An antibody Fv against a HicB family antitoxin: side chains and contacts, round by round

The surface this binder covers has three parts: a helical face where acidic residues alternate with greasy and aromatic ones, a loop rich in glycine, and a proline-rich loop beside a short hydrophobic helix. It belongs to a bacterial HicB family antitoxin from a type II toxin-antitoxin system, possibly as a single domain. The binder is an antibody Fv, with a heavy chain (H:) and a light chain (L:). Residues with no prefix belong to the target. Numbering runs sequentially along each chain, not by an antibody scheme.

Target sequence: MRESDRYVKVVSWSEEDGCYVGMAPGLFSGGCHGDDQQAVFDELVQIVEEWIAHFNSRGEPLPPPTSGRIEQLLHLPAAE
Starting design, heavy then light chain: VH: DVQLQESGPSLVKPSQTLSLTCSVTGDSISKLEWSWIRKFPGNRLEYMGYVGYKGNTYYNPSLKSRISITRDTSKNQYYLDLNSVTTEDTATYYCANMQLFYWGQGTLVTVSA VL: DIVLTQSPATLSVTPGNSVSLSCRASQSVLHVLHWYQQKSHESPRLLIKFASIRSSGIPSRFSGSGSGTDFTLSINSVETEDFGMYFCQQGLELPATFGGGTKLEIK

Folding the sequences together gives this model.
């Protein structure tokens, strides 16, 4: 299990852009895009891994994990 | 060590296009999102937009039709063009990466006749 | 757009005393709330990221807390170098938005 696994990554089709868009909600509000959904996800994983490496190289703690918090990231009602 | 440096004219006349360059050293602009942010007199900050992976862009709807952000990865530079400026566009303009929290020093652009 | 409301607008403090600055979001930003210090004619300096993580090189007298809609920046034993403007910024949704700022000034 990689540290990047702790952070939610989303790939969805964008009608406006006519392509797939990769995002990492809870970390940053942009990402990557392309014509191949799987390739976009692979690139998104790499972007998040490079982002984590930046924090590690500075000796800074990582932000809180976003895995398991999908309802909050999508503004869904929290489970009670 | 990453540095972002704004450059461009400090005075622009109304109705003209405000054009700025951000020069980035110490990291590549080919990945992540590279932003422009401005601070108005009175200390209000406004996020303007970004250029990112493969040149895709986001523009704040408040600036839509007037803003263009582009890049040249071979020079490791990205650019702001803001069309049809008025005196209300007078501000300090910053280039920034909001994912890694890099900020340039800022450049004051005054729009006046 | 997510509106960030900072209070108070101005905070007068004697050096050595402690203060708390408030930032309230119009809707939940989870933990994606960052605090900056900005002095006259300087670029913003990141103090706290993701609500509570102190940026590298920031003195331990700065701390952040909160989640969702209510956030606090605390400065224990304010020093003369701490006077200036403080902004919160949400990074959860585009466009990124900033609070109106709190001016910290000498009493």
């Amino acid at each position: 299990m990689r540290e990047s696994d702790r952070y939610v990554k989303v790939v969805s089709w964008s009608e406006e852009d006519g392509c797939y868009v990769g995002m990492a909600p809870g970390l940053f509000s942009g990402g990557c895009h392309g014509d191949d959904q799987q390739a976009v996800f692979d690139e998104l994983v790499q972007i998040v891994e490079e982002w984590i490496a930046h924090f590690n190289s500075r000796g800074e703690p990582l932000p809180p994990p976003t895995s398991g918090r999908i309802e909050q990231l999508l503004h869904l009602p929290a489970a009670e | 060590d990453v540095q972002l440096q704004e450059s461009g004219p400090s005075l622009v006349k109304p109705s003209q296009t405000l054009s700025l360059t951000c020069s980035v050293t110490g990291d590549s602009i080919s990945k992540l999102e590279w932003s422009w942010i401005r601070k108005f007199p009175g200390n209000r900050l406004e996020y303007m937009g970004y250029v990112g992976y493969k040149g895709n862009t986001y523009y704040n709807p408040s600036l839509k039709s007037r803003i263009s952000i582009t890049r040249d990865t071979s020079k490791n530079q990205y650019y702001l063009d803001l069309n049809s400026v008025t005196t209300e566009d007078t501000a300090t303009y910053y280039c920034a990466n909001m994912q890694l929290f890099y900020w340039g020093q800022g450049t004051l652009v005054t729009v006046s006749a | 757009d997510i509106v960030l409301t900072q209070s108070p607008a101005t905070l007068s403090v004697t050096p050595g005393n402690s203060v708390s600055l408030s930032c309230r979001a119009s809707q939940s930003v989870l933990h994606v709330l960052h605090w900056y210090q900005q002095k006259s004619h300087e670029s913003p300096r990141l103090l706290i990221k993701f609500a509570s993580i102190r940026s590298s090189g920031i003195p331990s007298r700065f701390s952040g807390s909160g989640s969702g809609t209510d956030f606090t920046l605390s400065i224990n034993s304010v020093e003369t170098e701490d006077f200036g403007m403080y902004f919160c910024q949400q990074g959860l949704e585009l466009p990124a938005t900033f609070g109106g700022g709190t001016k910290l000034e000498i009493k």

In the starting design, H:Lys31 forms a salt bridge with Glu50 on the helical face, while H:Gln99 and H:Leu100 lie against Phe28 and His54. H:Glu33 reaches the glycine loop at Gly30 and Gly31. On the light chain, L:Phe50 sits among Leu27, Trp51 and Pro63, L:Lys49 pairs with Glu60, and L:Leu94 rests on Ser29.

Everything said here about structure and binding is computed; none of it has been measured in a laboratory. Each round makes one or more replacements in the incumbent, the best design so far. A variant predicted to be better becomes the new incumbent; otherwise the incumbent stays.

1. The first round makes H:Tyr53Trp/H:Gln99Met, in CDR-H2 and CDR-H3. Computed binding goes up by a large margin, and the pair is carried forward. H:Tyr53 touches Cys32 and Glu43; H:Trp53 spreads over Glu43, Gln46, Ile47 and Glu50 and hydrogen-bonds to Glu43. H:Met99 keeps the contact with Phe28 and the backbone hydrogen bond to Trp51, and adds side-chain packing on Trp51. Larger, greasier side chains probably suit this partly hydrophobic face, though the round cannot divide the credit between them.

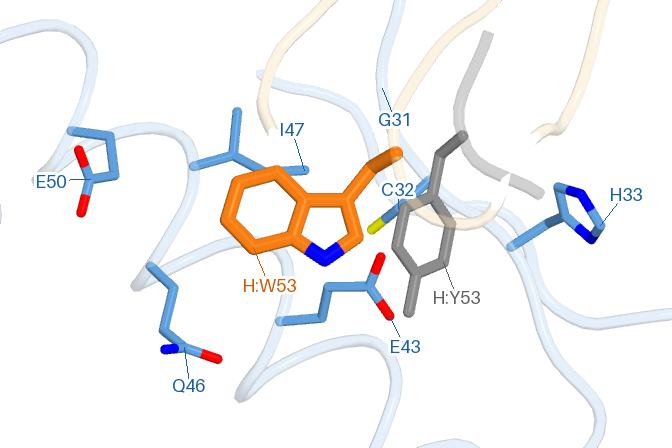
H:Tyr53Trp with target residues Glu43, Gln46, Ile47 and Glu50, the old side chain in gray, the new one in orange and the target in blue. Here and below, any dashes link polar atoms that lie close in one sampled model; the text goes by what most predictions agree on, which may be fewer bonds.

2. Next comes H:Lys31Tyr/L:Phe50Gly, in CDR-H1 and CDR-L2. The variant is predicted to bind far worse, so the incumbent stays. H:Lys31 had its salt bridge with Glu50, and L:Phe50 its packing against Leu27, Trp51 and Pro63. The model gives no reliable placement for the variant, so its new contacts cannot be read. Tyrosine lacks lysine's positive charge and glycine has no side chain to pack, so either change could plausibly hurt; their shares are unknown.

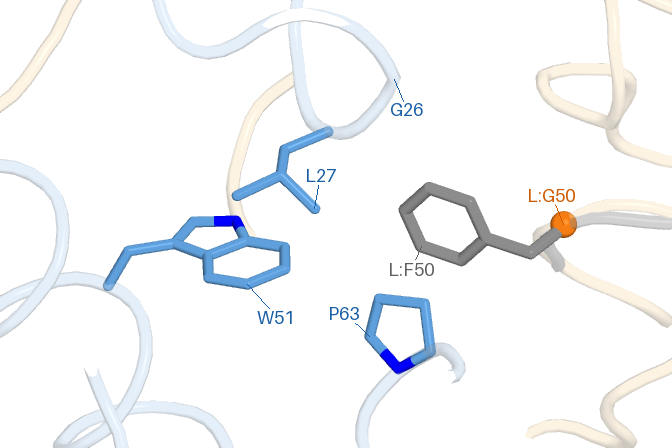
L:Phe50Gly near Leu27, Trp51 and Pro63, with the variant laid onto the earlier design's pose.

3. H:Glu33Gln, in CDR-H1, is tried alone. Computed binding is essentially unchanged, and the incumbent stays. H:Glu33 packs on Gly30 and its side chain hydrogen-bonds to the backbone of Gly31. H:Gln33 keeps that hydrogen bond but loses the packing, and a few contacts elsewhere disappear too. Glutamine is close to glutamate in size and still polar, which may be why losing the charge matters so little.

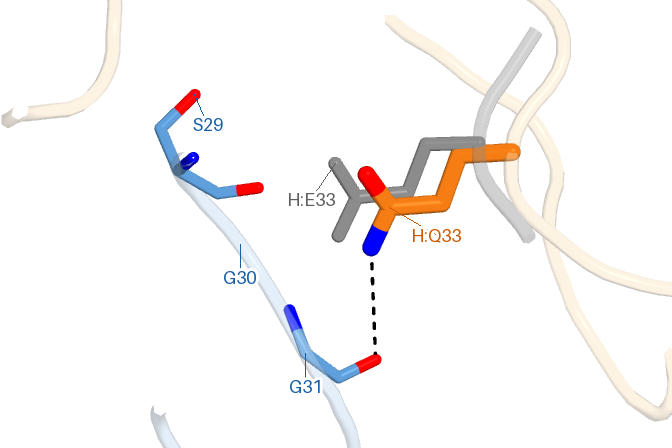
H:Glu33Gln facing Ser29, Gly30 and Gly31.

4. The replacement here is H:Leu32Phe, also in CDR-H1. It is more likely to bind, by the model, a plain gain that makes it the new incumbent. H:Leu32 makes only fleeting contact with the helical face, whereas H:Phe32 packs firmly on Glu50 and Trp51. Some contacts are given up, including those of H:Asp27 with His54 and of H:Trp53 with Glu43. The larger aromatic ring probably gains more against Trp51 than is lost around it.

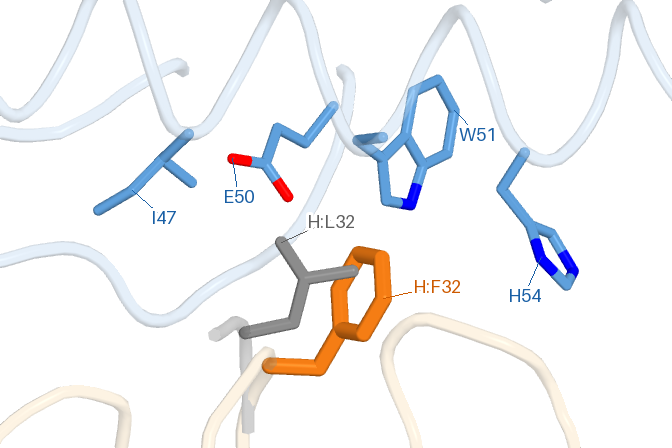
H:Leu32Phe beside Ile47, Glu50, Trp51 and His54.

5. H:Phe101Val changes CDR-H3. Computed binding goes down sharply, and the incumbent is kept. H:Phe101 packs on Phe55 at the end of the helical face. The variant has no pose that can be trusted, so what H:Val101 touches is unknown. Valine is smaller and not aromatic, and probably cannot replace the ring against Phe55.

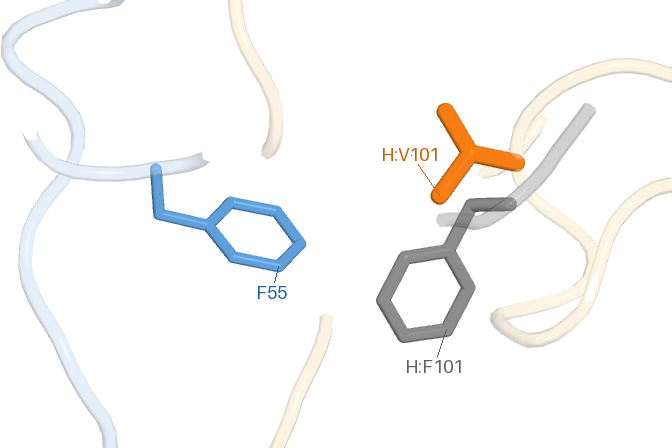
H:Phe101Val near Phe55, with the variant laid onto the earlier design's pose.

6. At the same position, H:Phe101Tyr keeps an aromatic ring. It too is predicted to bind far worse, and the incumbent remains. Once more no dependable pose emerges, so the fate of the packing on Phe55 cannot be told. Tyrosine differs from phenylalanine only by a hydroxyl, so the likely suspect is that added polar group.

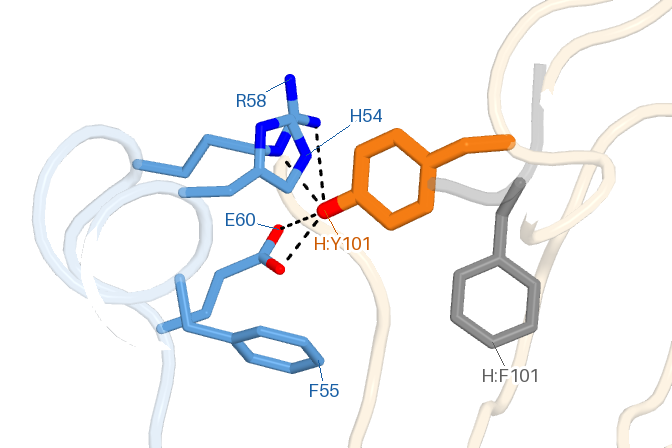
H:Phe101Tyr with His54, Phe55, Arg58 and Glu60.

7. L:Ala96Asp moves to CDR-L3. By the model this design is more likely to bind, again by a plain step, and it becomes the incumbent. L:Ala96 has no lasting contact with the target; L:Asp96 hydrogen-bonds to Ser29. Contact between H:Tyr50 and Gly30 is lost. A polar side chain able to pair with the serine is a reasonable explanation for the gain.

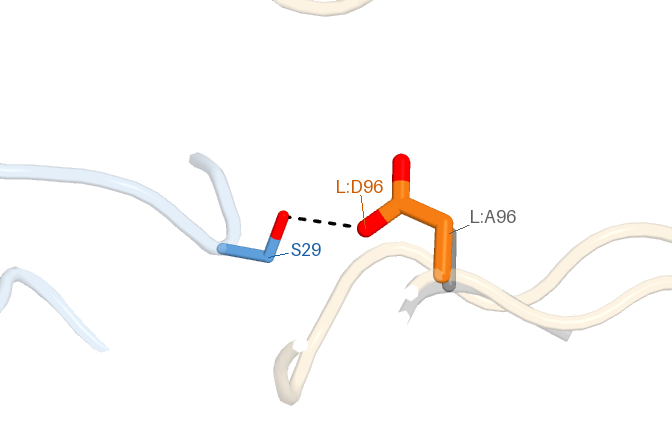
L:Ala96Asp and its target neighbor Ser29.

8. H:Glu33Gln is tried again, now in a design that carries H:Phe32 and L:Asp96. Predicted binding again barely moves, and the incumbent stays. This time the H:Gln33 side chain hydrogen-bonds to the backbone of both Ser29 and Gly31, while packing on Gly30 passes to L:Leu94. The extra hydrogen bond brings no visible benefit, and the contacts do not say why.

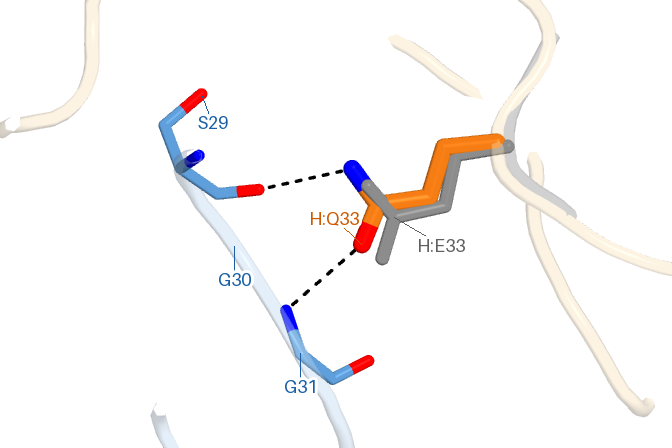
H:Glu33Gln in the later incumbent, with Ser29, Gly30 and Gly31.

9. The same replacement is now paired with one in CDR-H2: H:Glu33Gln/H:Trp53Arg. Computed binding holds level, so nothing is carried forward. H:Trp53 packs on Ile47 and Glu50; H:Arg53 keeps touching Ile47 and forms salt bridges with Glu43 and Glu50. Meanwhile H:Lys31 loses its own salt bridge with Glu50. Two positive side chains near the same glutamate may compete, which would cancel much of the new attraction.

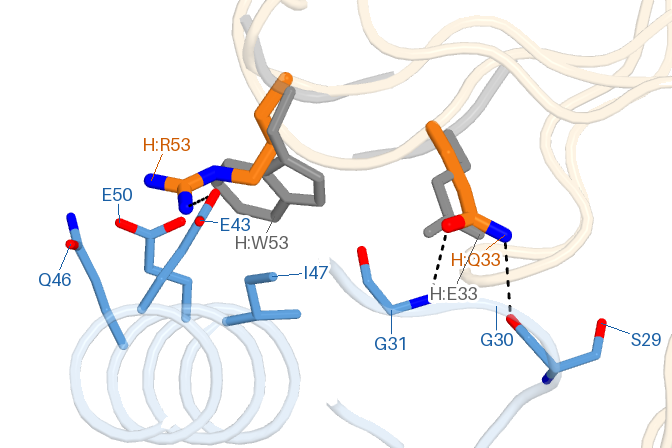
H:Trp53Arg and H:Glu33Gln, with Glu43, Ile47 and Glu50 on the helix and Ser29, Gly30 and Gly31 in the loop.

10. L:Leu94His is a single replacement in CDR-L3. It is predicted to bind worse, and the incumbent stays. L:Leu94 simply packs on Ser29. L:His94 packs on Ser29 and Gly30 and hydrogen-bonds to both, so on paper it touches more. The listed contacts therefore do not explain the loss; one possibility is a cost in burying a more polar side chain.

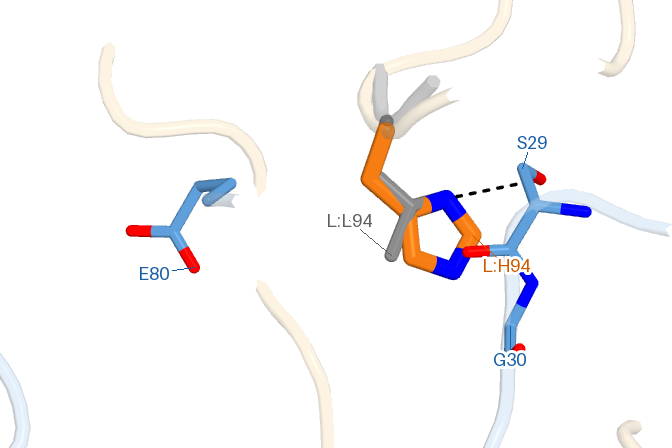
L:Leu94His near Ser29, Gly30 and Glu80.

11. H:Lys31Arg/H:Trp53Arg puts arginine at two heavy-chain positions. The model sees no clear change in binding, and the incumbent stays. H:Arg53 again forms salt bridges with Glu43 and Glu50 and packs on Ile47, but H:Arg31 hardly meets Glu50, where H:Lys31 had a salt bridge. As in round 9, charge contacts seem to be traded between neighbors rather than added.

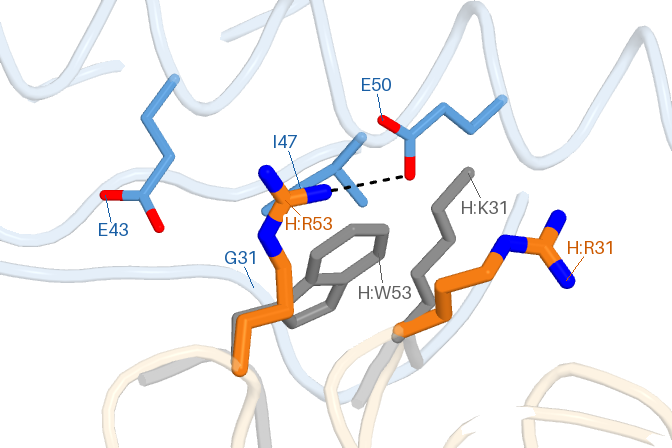
H:Trp53Arg and H:Lys31Arg near Glu43, Ile47 and Glu50.

12. L:Gly91Arg places a long charged side chain in CDR-L3. Computed binding falls steeply, and the incumbent stays. L:Gly91 has a backbone-to-backbone hydrogen bond with Ser29. L:Arg91 keeps it, and also hydrogen-bonds to and packs on the Ser29 side chain. The contacts gained do not account for the fall; perhaps there is too little room for so large a side chain.

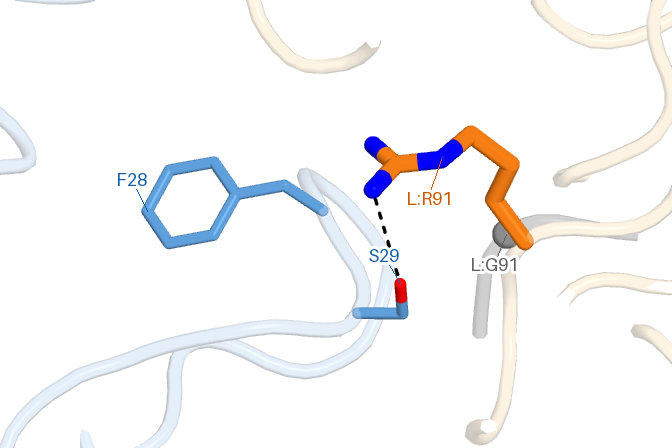
L:Gly91Arg beside Phe28 and Ser29.

13. H:Phe32Asp/L:Gly91Asn joins a CDR-H1 replacement to one in CDR-L3. The result is much less likely to bind, by the model, and is not carried forward. H:Phe32 packs on Glu50 and Trp51, while H:Asp32 has no steady contact. L:Asn91 retains the backbone pairing with Ser29 and adds a hydrogen bond to it. An acidic side chain close to Glu50 should be unfavorable, but the share owed to L:Asn91 is not isolated.

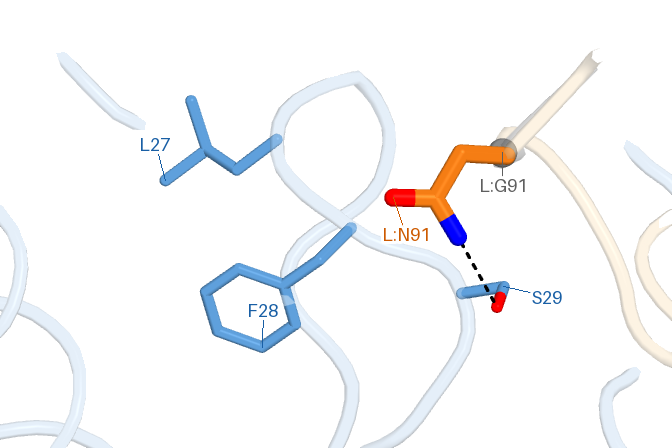
L:Gly91Asn near Leu27, Phe28 and Ser29.

14. L:Gln27Asp lies in CDR-L1. It leaves predicted binding about where it was, and the incumbent stays. Neither L:Gln27 nor L:Asp27 holds a steady contact with the target, so a small effect is unsurprising.

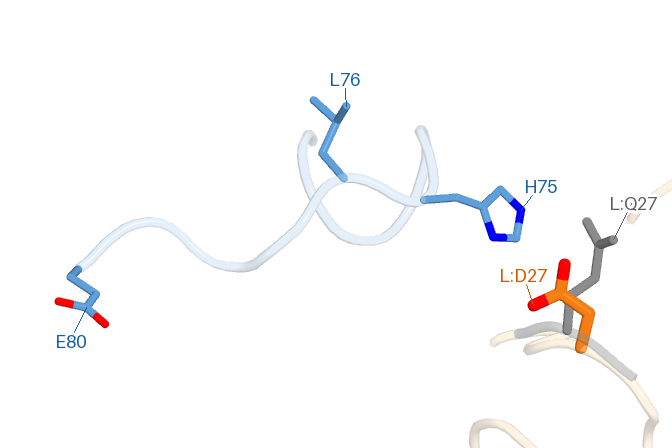
L:Gln27Asp, with His75, Leu76 and Glu80 the nearest target residues drawn.

15. H:Phe101Tyr returns, now alongside L:Asp96. Once again it is predicted to bind far worse, and the incumbent stays. Here the pose can be read: H:Tyr101 still packs on Phe55, just as H:Phe101 does. Lost packing is therefore not the explanation, and the added hydroxyl remains a suspect without proof.

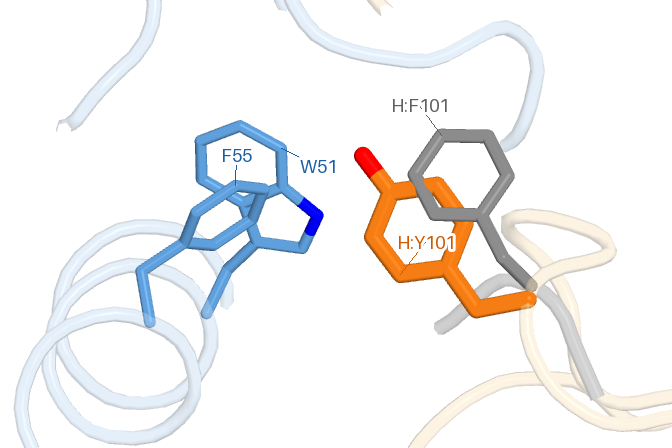
H:Phe101Tyr in the later incumbent, with Trp51 and Phe55.

16. H:Tyr50Arg/L:Phe50Leu changes CDR-H2 and CDR-L2 together. Computed binding drops by a large margin, and the incumbent stays. H:Tyr50 makes only slight contact with the glycine loop, and H:Arg50 does no better. L:Leu50 still packs on Trp51 and Pro63 and picks up Phe55, but gives up Leu27. Elsewhere, H:Leu100 and H:Phe101 lose their hold on Phe55. Leucine lacks the aromatic ring, yet the blame cannot be split between the two replacements.

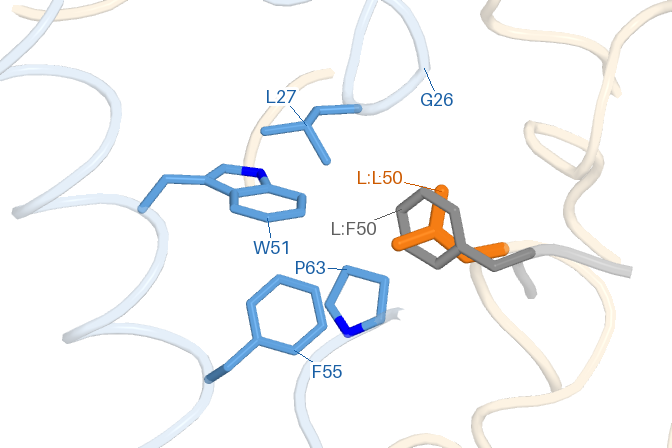
L:Phe50Leu with Leu27, Trp51, Phe55 and Pro63.

The best design overall is the incumbent from round 7. It carries H:Leu32Phe, H:Tyr53Trp, H:Gln99Met and L:Ala96Asp, and is predicted to bind far better than the starting design.

Final design, heavy then light chain: VH: DVQLQESGPSLVKPSQTLSLTCSVTGDSISKFEWSWIRKFPGNRLEYMGYVGWKGNTYYNPSLKSRISITRDTSKNQYYLDLNSVTTEDTATYYCANMMLFYWGQGTLVTVSA VL: DIVLTQSPATLSVTPGNSVSLSCRASQSVLHVLHWYQQKSHESPRLLIKFASIRSSGIPSRFSGSGSGTDFTLSINSVETEDFGMYFCQQGLELPDTFGGGTKLEIK

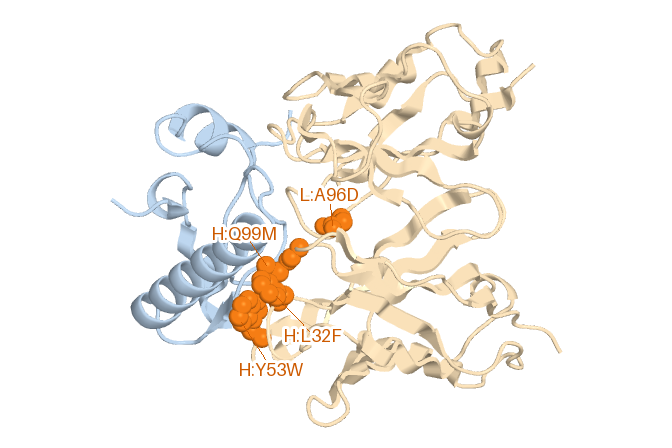
The whole final complex, target in pale blue and binder in pale orange, with the side chains that differ from the start as orange spheres.

What this target wants from a binder

On the helical face, the predictions favor aromatic and greasy side chains. Phenylalanine at H:32 is better than leucine, and aspartate there appears only in a pair that fares badly. H:101 is the strictest position tested: phenylalanine is favored, and valine and tyrosine each fail alone. Tryptophan at H:53 and methionine at H:99 arrive together in a strong gain, so their separate worth is open. Arginine at H:53 looks tolerable in the pairs tried, swapping packing for salt bridges. Lysine at H:31 suits Glu50, though its value is never tested in isolation.

Around Ser29, the predictions favor aspartate at L:96, leucine at L:94 and glycine at L:91. Arginine at L:91 is strongly disfavored, and asparagine there is suspect but untested alone. Phenylalanine at L:50 is the safe choice among Leu27, Trp51 and Pro63, since both pairs that replace it do much worse. At H:33, glutamate and glutamine serve about equally well, and L:27 seems free to vary between glutamine and aspartate.

What to avoid is polarity or bulk added merely to collect contacts. At L:91 and L:94, variants that touch the target more are still predicted to bind worse.